The target is a small secreted protein from the Leotiomyceta fungi, or possibly one domain of it: MRHFALIVLPSFIALAQAALPKANEYKSGDCSGDINFPHHSDTLTDVTMDDTSHSVFLAGGEWAGFSQKGSEGCSGDLLGTMKGGCNNLDTDQEQRVACVKFNAFSG

The starting binder, an antibody Fv, is: VH: QVQLVQSGAEVKKPGSSVKVSCKASGGTSSSKIIHWVRQAPGQGLEWIGRINMYKGRANYNQKFKGRATITADKSTSTAYMELSSLRSEDTAVYYCARPNPSSLGALGYWGQGTLVTVSS VL: QIQLTQSPSSLSASVGDRVTITCSASSSNDFIYWYQQKPGKAPKAWIYYVSKLESGVPSRFSGSGSGTDYTLTISSLQPEDFATYYCQQFLDLPATFGGGTKVEIK

Computed backbone of the complex, before any changes:
Amino acid sequence: MRHFALIVLPSFIALAQAALPKANEYKSGDCSGDINFPHHSDTLTDVTMDDTSHSVFLAGGEWAGFSQKGSEGCSGDLLGTMKGGCNNLDTDQEQRVACVKFNAFSG
Amino acid sequence: QVQLVQSGAEVKKPGSSVKVSCKASGGTSSSKIIHWVRQAPGQGLEWIGRINMYKGRANYNQKFKGRATITADKSTSTAYMELSSLRSEDTAVYYCARPNPSSLGALGYWGQGTLVTVSS
Amino acid sequence: QIQLTQSPSSLSASVGDRVTITCSASSSNDFIYWYQQKPGKAPKAWIYYVSKLESGVPSRFSGSGSGTDYTLTISSLQPEDFATYYCQQFLDLPATFGGGTKVEIK
Repeated sequence: MRHFALIVLPSFIALAQAALPKANEYKSGDCSGDINFPHHSDTLTDVTMDDTSHSVFLAGGEWAGFSQKGSEGCSGDLLGTMKGGCNNLDTDQEQRVACVKFNAFSG
Repeated sequence: QVQLVQSGAEVKKPGSSVKVSCKASGGTSSSKIIHWVRQAPGQGLEWIGRINMYKGRANYNQKFKGRATITADKSTSTAYMELSSLRSEDTAVYYCARPNPSSLGALGYWGQGTLVTVSS
Repeated sequence: QIQLTQSPSSLSASVGDRVTITCSASSSNDFIYWYQQKPGKAPKAWIYYVSKLESGVPSRFSGSGSGTDYTLTISSLQPEDFATYYCQQFLDLPATFGGGTKVEIK
């Protein structure tokens, strides 16, 4: 035998899973401390911000901010695209962000 | 019902400026934003910019930055759009518009339009 | 800046025809809006957020699409539907409009 016997082990290629939509709310303005309200699932679309929340951690794709919320989700002024990661709900946009809407086709 | 009433038609010479007003009336809207959109004769719609009526911050289409100035007077519920260094291609109907709060940013309320004619 | 390309720029159709207008965005965008405009009038908001009809818009109108490609469809054209239709996006500034599609009577 002129060749080394190669044992082909199954490669553990960790396929990066698309991150699930996340919109965790915090009472702090900088996403510090305990989560006020967790939101993390593949069915998220409109997430209304509790009045006691002052920041939101956004992940899993692109999110849009809205100035108002109602029983049907986001309403009011479309404020624009939110940052990935931590957003201050009171100061990062031109108005308080009351609701965030997931862009289902982002990513 | 929210109404947007614009100032009247204007005829201007090249190189001059025009200032169009847009007064909101008919009650308080929960939207704080006014947009400006123009339409040249026989042409499509072109976004100029928007303003937050209470914060006074404006955002502009880069095409018009340096020539367009959007301002607001919250006490009179009036927005203004001024366009300087006018050219013949600035001949258009200028609209103000306000988002419908229930329509996710759609421009649901429009002024009647202001015709600005730029001719020598 | 997101550019919107509408097609066709104009079409002629008869009452009762199915009409489809397309809007292609230069990048992915879920915030597509449609406006109807009749000569001498301001535009009217018609369809918002891709597929949602504004109040008072007849059910023969529909919007669809995803990613970069969106459509406005009129299932059975009526005399009052002859107008110019514009798509619009407002996810990222500047807001942009498509070039418009004029629907004319044949």

The site combines strand residues, including A64, F66, T81 and K101, with loop residues such as E62, G76 to L78, E94, Q95, N103 and F105. Binder residues are marked VH or VL, and unmarked ones belong to the target. Numbering is sequential along each chain. All structures and binding effects here are computed, and none is an experimental finding.

With the starting design as the current lead, are VH R57K, VH G105S and VL D30S together a gain or a loss for binding?

A large predicted loss. Originally VH R57 forms a salt bridge with E94, VH G105 grazes G76 and L78, and VL D30 rests against N103 and F105. The new design has no reliable modelled placement, and no single mutation can be blamed.

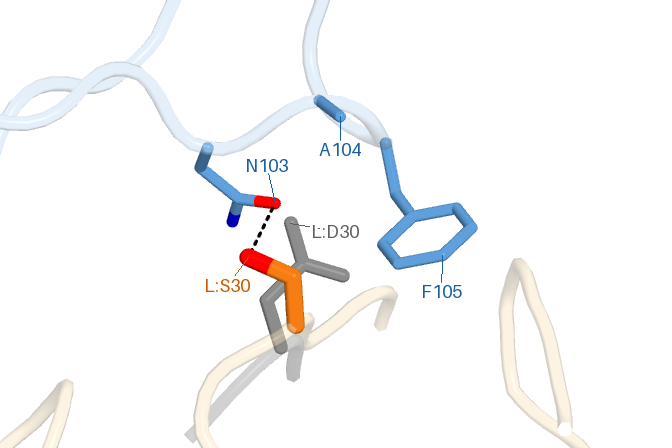
VL D30S beside N103, A104 and F105, with the old side chain gray, the new one orange and target residues blue. Only one of the repeated predictions is pictured each time, with dashes for its possible hydrogen bonds; the text goes by what most predictions agree on, which may be fewer bonds.

What do VH K32S, VH I33Y and VH L104P do to binding?

They leave predicted binding about unchanged, so the current lead stays. VH S32 hydrogen-bonds to Q95 where lysine packed, VH Y33 adds a hydrogen bond to E94, and VH P104 keeps F66 while exchanging C74 for S75. VH P101 loses its packing against G76, so gains and losses may cancel.

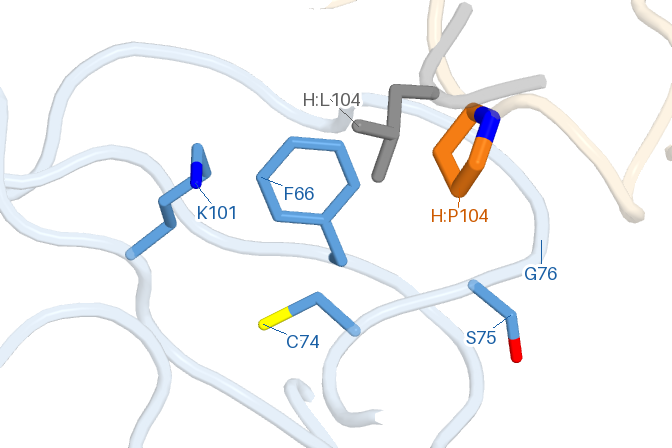
VH L104P near F66, C74 and S75.

Is the design with VH G105A, VL Y49V and VL D92Q a better binder than the current lead?

No, it is predicted to be far poorer, with no dependable pose. The mutations replace the VL Y49 ring against K101 and the VL D92 carboxylate bonded to T81. Any side chain at VH 105 might also crowd G76 and L78, though that effect is not isolated.

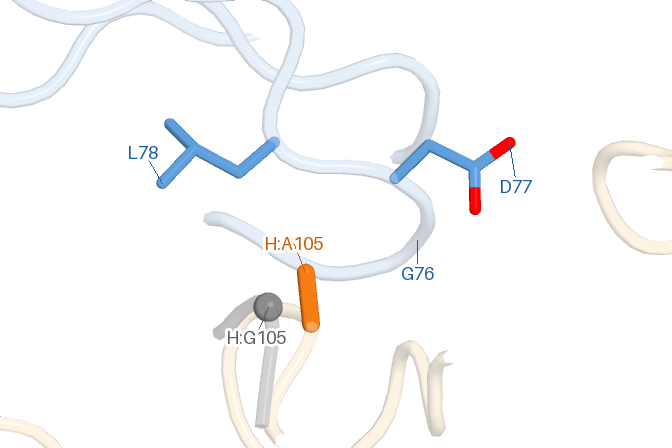
VH G105A laid onto the earlier pose, near G76 and L78.

Would you call VL L91Y a gain or a loss?

A large loss in computed binding. VL L91, in CDR-L3, lies against E62. A rigid, bulkier tyrosine may not fit there, but its placement is too uncertain to show this.

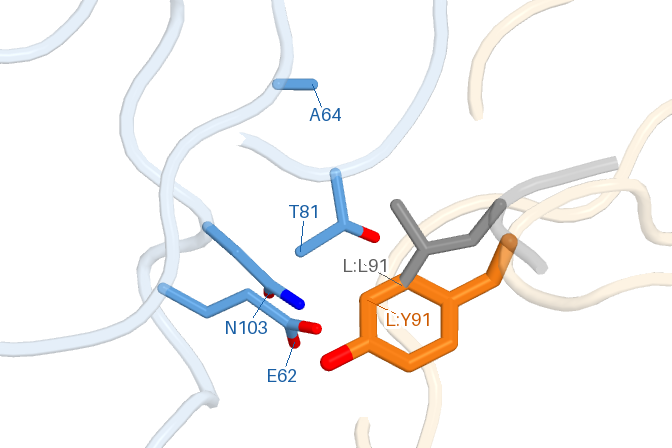
VL L91Y laid onto the earlier pose, near E62 and T81.

How do VH N100L and VH P101L affect binding?

They severely impair predicted binding and leave the pose unresolved. VH N100 has no steady target contact, whereas VH P101 nestles against G76 with a backbone-to-backbone hydrogen bond. Proline restricts the backbone and asparagine often supports turns, so either mutation could reshape CDR-H3.

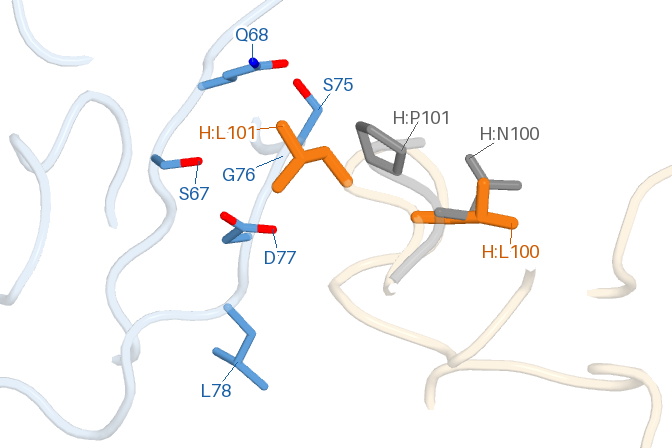
VH N100L and VH P101L laid onto the earlier pose, near S75, G76 and D77.

Do VH R57E, VH P101S and VL L91N make a better binder?

No, the prediction is a far poorer one, with no trustworthy structure. Reversing the charge of VH R57 could turn its attraction to E94 into repulsion. The other mutations put polar groups where hydrocarbon side chains met G76 and E62.

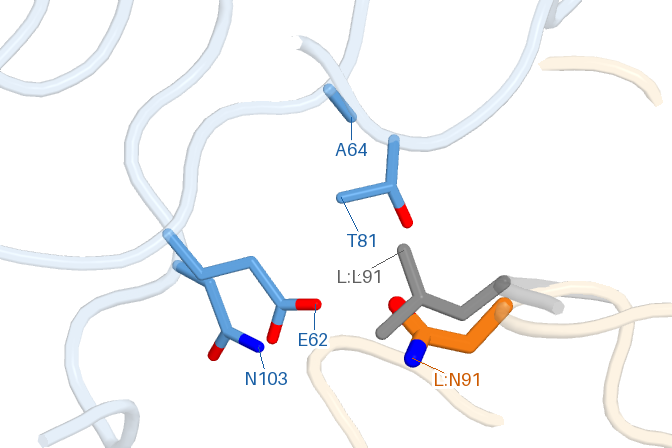
VL L91N laid onto the earlier pose, near E62 and T81.

Is VL F31S a gain or a loss, in your view?

A large modelled loss. The VL F31 ring in CDR-L1 covers A64, F66 and K101 on the target's strands. The design cannot be placed reliably, but serine is presumably too small and polar to cover this largely hydrophobic patch.

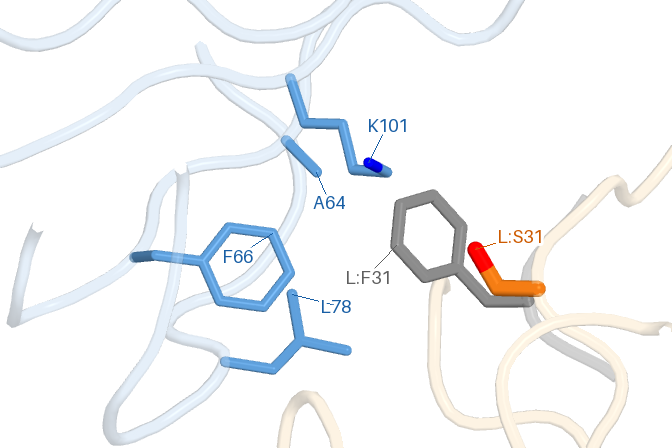
VL F31S laid onto the earlier pose, near A64, F66 and K101.

Can you explain what VL Y49A does to binding?

It sharply impairs predicted binding, and no clear pose emerges. VL Y49, in CDR-L2, leans on K101. An aromatic ring offers a broad face to lysine's long side chain, which alanine's methyl probably cannot replace.

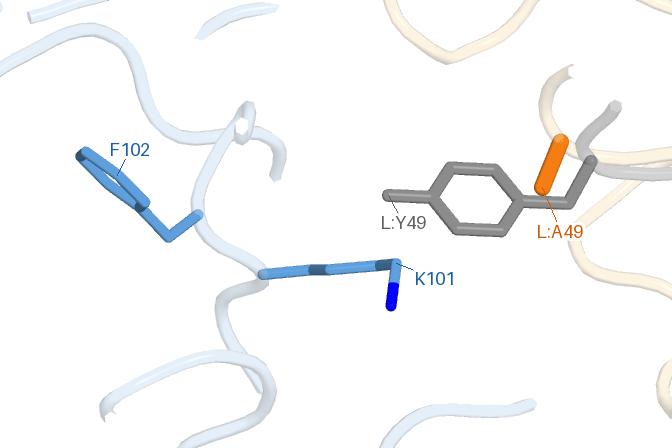
VL Y49A near K101 and F102.

Does the design with VL S28F and VL F90I outdo the current lead?

Yes, it is predicted to bind better and becomes the current lead. VL F28 trades serine's hydrogen bond with the F105 backbone for packing against S106, while VL I90 largely gives up L78. VL D30 loosens its hold on F105, but VL Y49 and VL V50 now pack there and VL G67 bonds to its backbone. This fuller enclosure may explain the gain, though neither mutation can take sole credit.

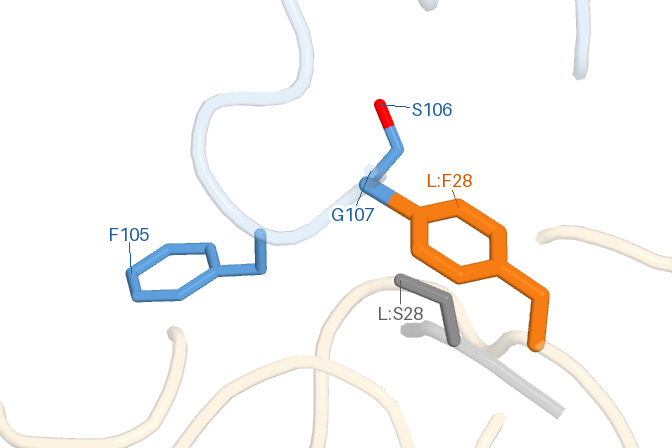
VL S28F near F105, S106 and G107.

Do VH I33V and VH L104F amount to a gain or a loss?

A large predicted loss, without a credible pose. Valine shortens the side chain resting on D77, and phenylalanine enlarges the one against F66. A gap at one position or crowding at the other could be responsible.

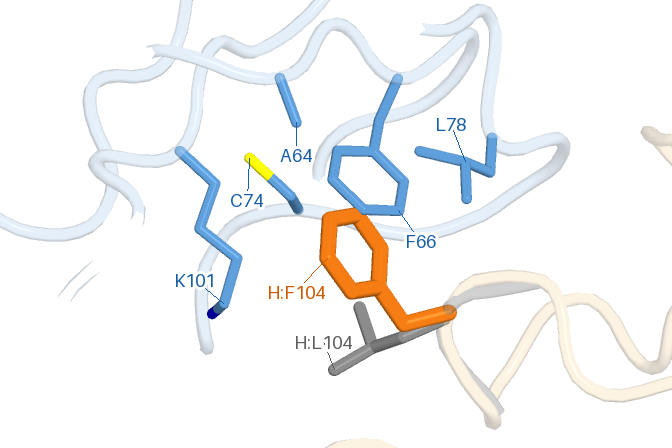
VH L104F laid onto the earlier pose, near F66, C74 and K101.

What happens to binding with VH I33K, VL F28T and VL Y49W?

Computed binding is greatly impaired. In the current lead, VH I33 meets D77, VL F28 meets S106, and VL Y49 meets K101 and F105. Lysine might seem suited to acidic D77, and tryptophan is still aromatic, but the structure is too uncertain to show which contact fails.

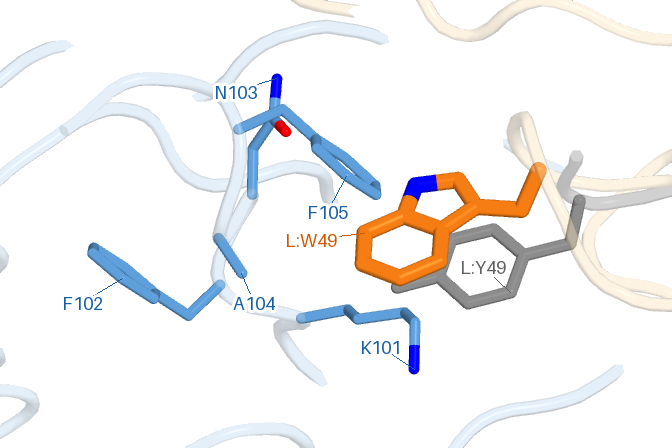
VL Y49W near K101 and F105.

Is the version with VH S30T, VH I33Y and VL D30N a better binder?

Yes, far better in prediction, and all three mutations carry forward. VH Y33 keeps D77, reaches L79 and hydrogen-bonds to E94 and Q95. VL N30 bonds to N103, while VH T30 loses the bond to Q68 and several F105 contacts lapse. Tyrosine's ring and hydroxyl seem suited to these polar loops, yet VH I33Y brought no net gain earlier, so its companions probably matter.

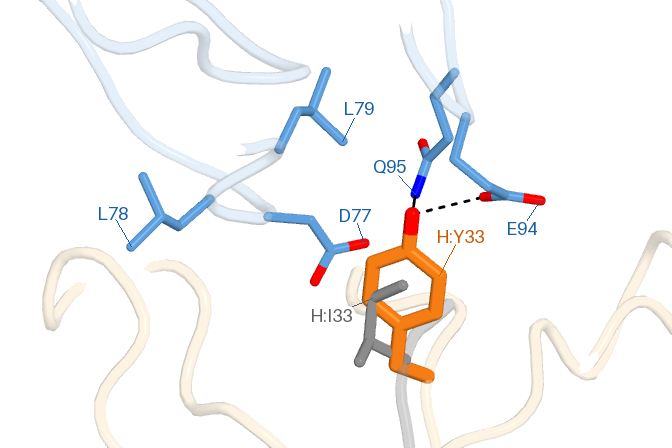
VH I33Y near D77, L79, E94 and Q95.

Would you judge VL F28S with VL I90D a gain or a loss?

A predicted loss. VL F28 now lies against F105, whereas serine only brushes S106. VL D90, like isoleucine, scarcely reaches L78, but it brings a charge near that hydrophobic residue. Lost packing, the poorly matched charge or both may matter.

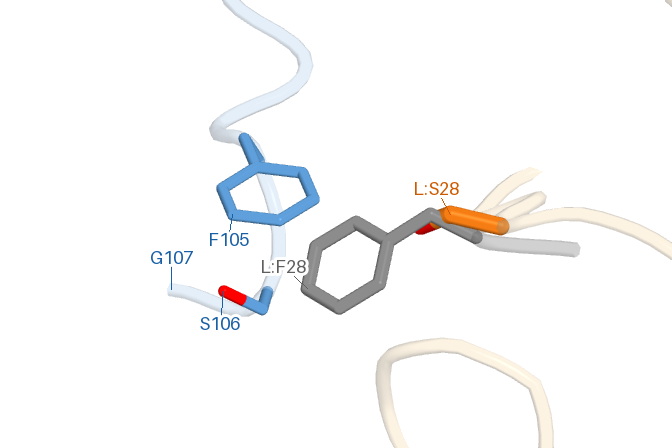
VL F28S near F105, S106 and G107.

What is the effect of VH R50Y and VL F31R?

They strongly impair modelled binding, leaving no settled pose. VH R50 only skims L78 and E94, while VL F31 presses on A64, F66, L78 and K101. Arginine would put a positive charge on hydrophobic surface beside a lysine, a plausible cause, although VH R50Y may contribute.

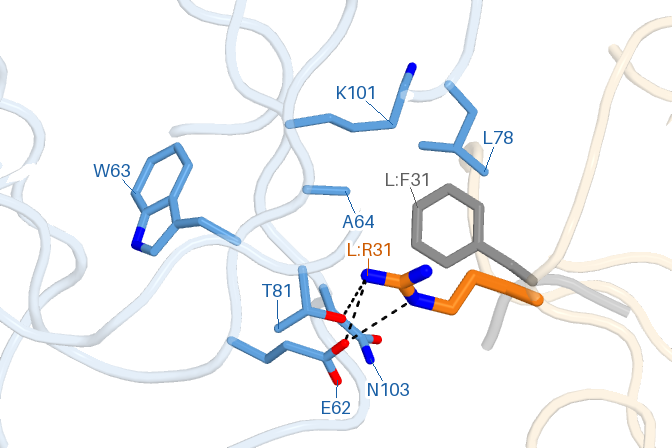
VL F31R near A64, L78 and K101.

Does VL L91F give a better binder than the current lead?

No, it is expected to be poorer. VL L91 now sits against L78 and G80, whereas phenylalanine settles against E62 and T81. Together with the tyrosine result, this suggests that the space suits leucine better than a ring.

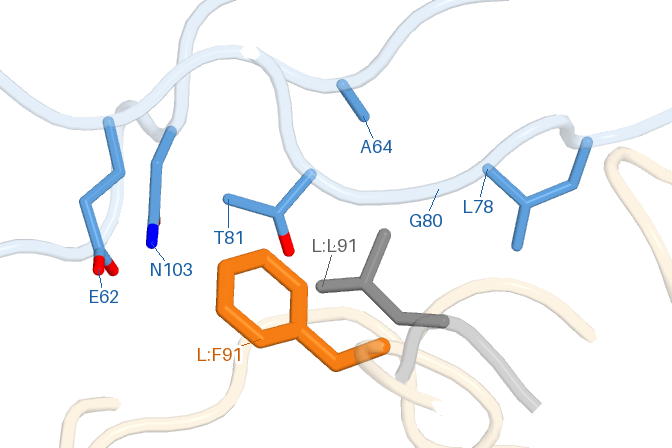
VL L91F near E62, L78, G80 and T81.

Is VL N30V a gain or a loss for binding?

A predicted gain, making this the current lead. VL V30 holds N103 through a backbone hydrogen bond, while neighbouring VL N29 gains hydrogen bonds to T81 and N103 and packs against E62. VL F28 leaves F105. Valine's branched side chain may help indirectly, by favouring a loop shape that presents VL N29 to the target.

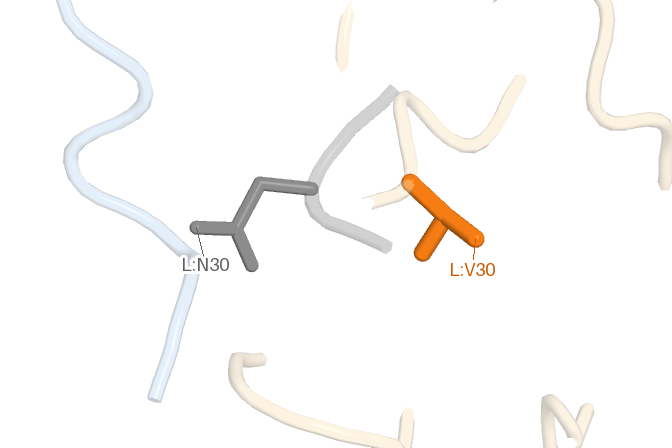
VL N30V, with the old binder laid onto the new pose.

What do VL N29Y and VL Y49F do to binding?

They impair predicted binding. VL Y29 touches E62 and S106 but forfeits asparagine's bonds to T81 and N103. VL V30 also loses its bond to N103, and VL F31 leaves F66. VL F49 retains K101 and F105, so VL N29Y looks the likelier cause, though it is not tested alone.

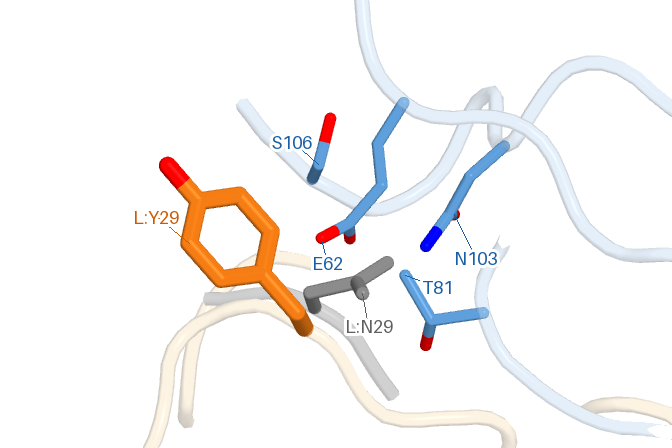
VL N29Y near E62, T81, N103 and S106.

The best design overall, predicted to bind far better than the start, carries VH S30T, VH I33Y, VL S28F, VL D30V and VL F90I: VH: QVQLVQSGAEVKKPGSSVKVSCKASGGTSTSKYIHWVRQAPGQGLEWIGRINMYKGRANYNQKFKGRATITADKSTSTAYMELSSLRSEDTAVYYCARPNPSSLGALGYWGQGTLVTVSS VL: QIQLTQSPSSLSASVGDRVTITCSASSFNVFIYWYQQKPGKAPKAWIYYVSKLESGVPSRFSGSGSGTDYTLTISSLQPEDFATYYCQQILDLPATFGGGTKVEIK

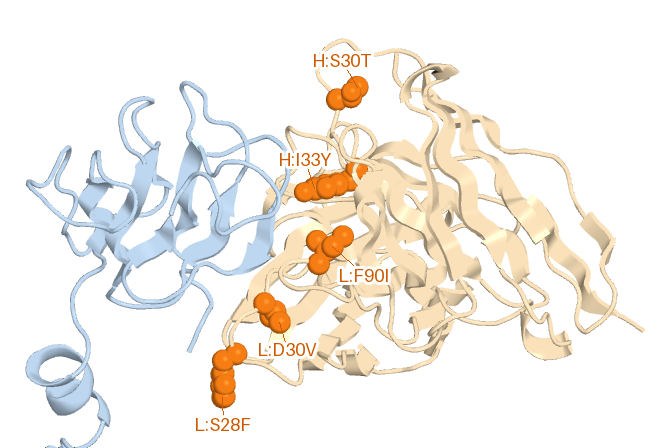
The final complex, with the target pale blue, the binder pale orange and side chains that differ from the start as orange spheres.

Against this target, the predictions favour a hydrophobic centre with hydrogen bonds around it. The centre calls for aromatic rings at VL 31, over A64, F66 and L78, and at VL 49, against K101 and F105, with leucine at VL 91. VH L104 adds packing on F66, VH P101 pairs with the G76 backbone, and VL F28 lies along the target's C-terminal tail.

Around this centre, the favoured design meets D77, E94 and Q95 with VH Y33, supported at E94 by VH N52 and positively charged VH K55. It bonds to T81 and N103 through the compact amide of VL N29, with valine preferred over asparagine at VL 30.

The clearest things to avoid are small side chains at VL 31 or VL 49 and rings at VL 91. Replacing VH P101, enlarging VH G105 or VL N29, and adding charge near L78 also look unfavourable, though those predictions come only from combined mutations.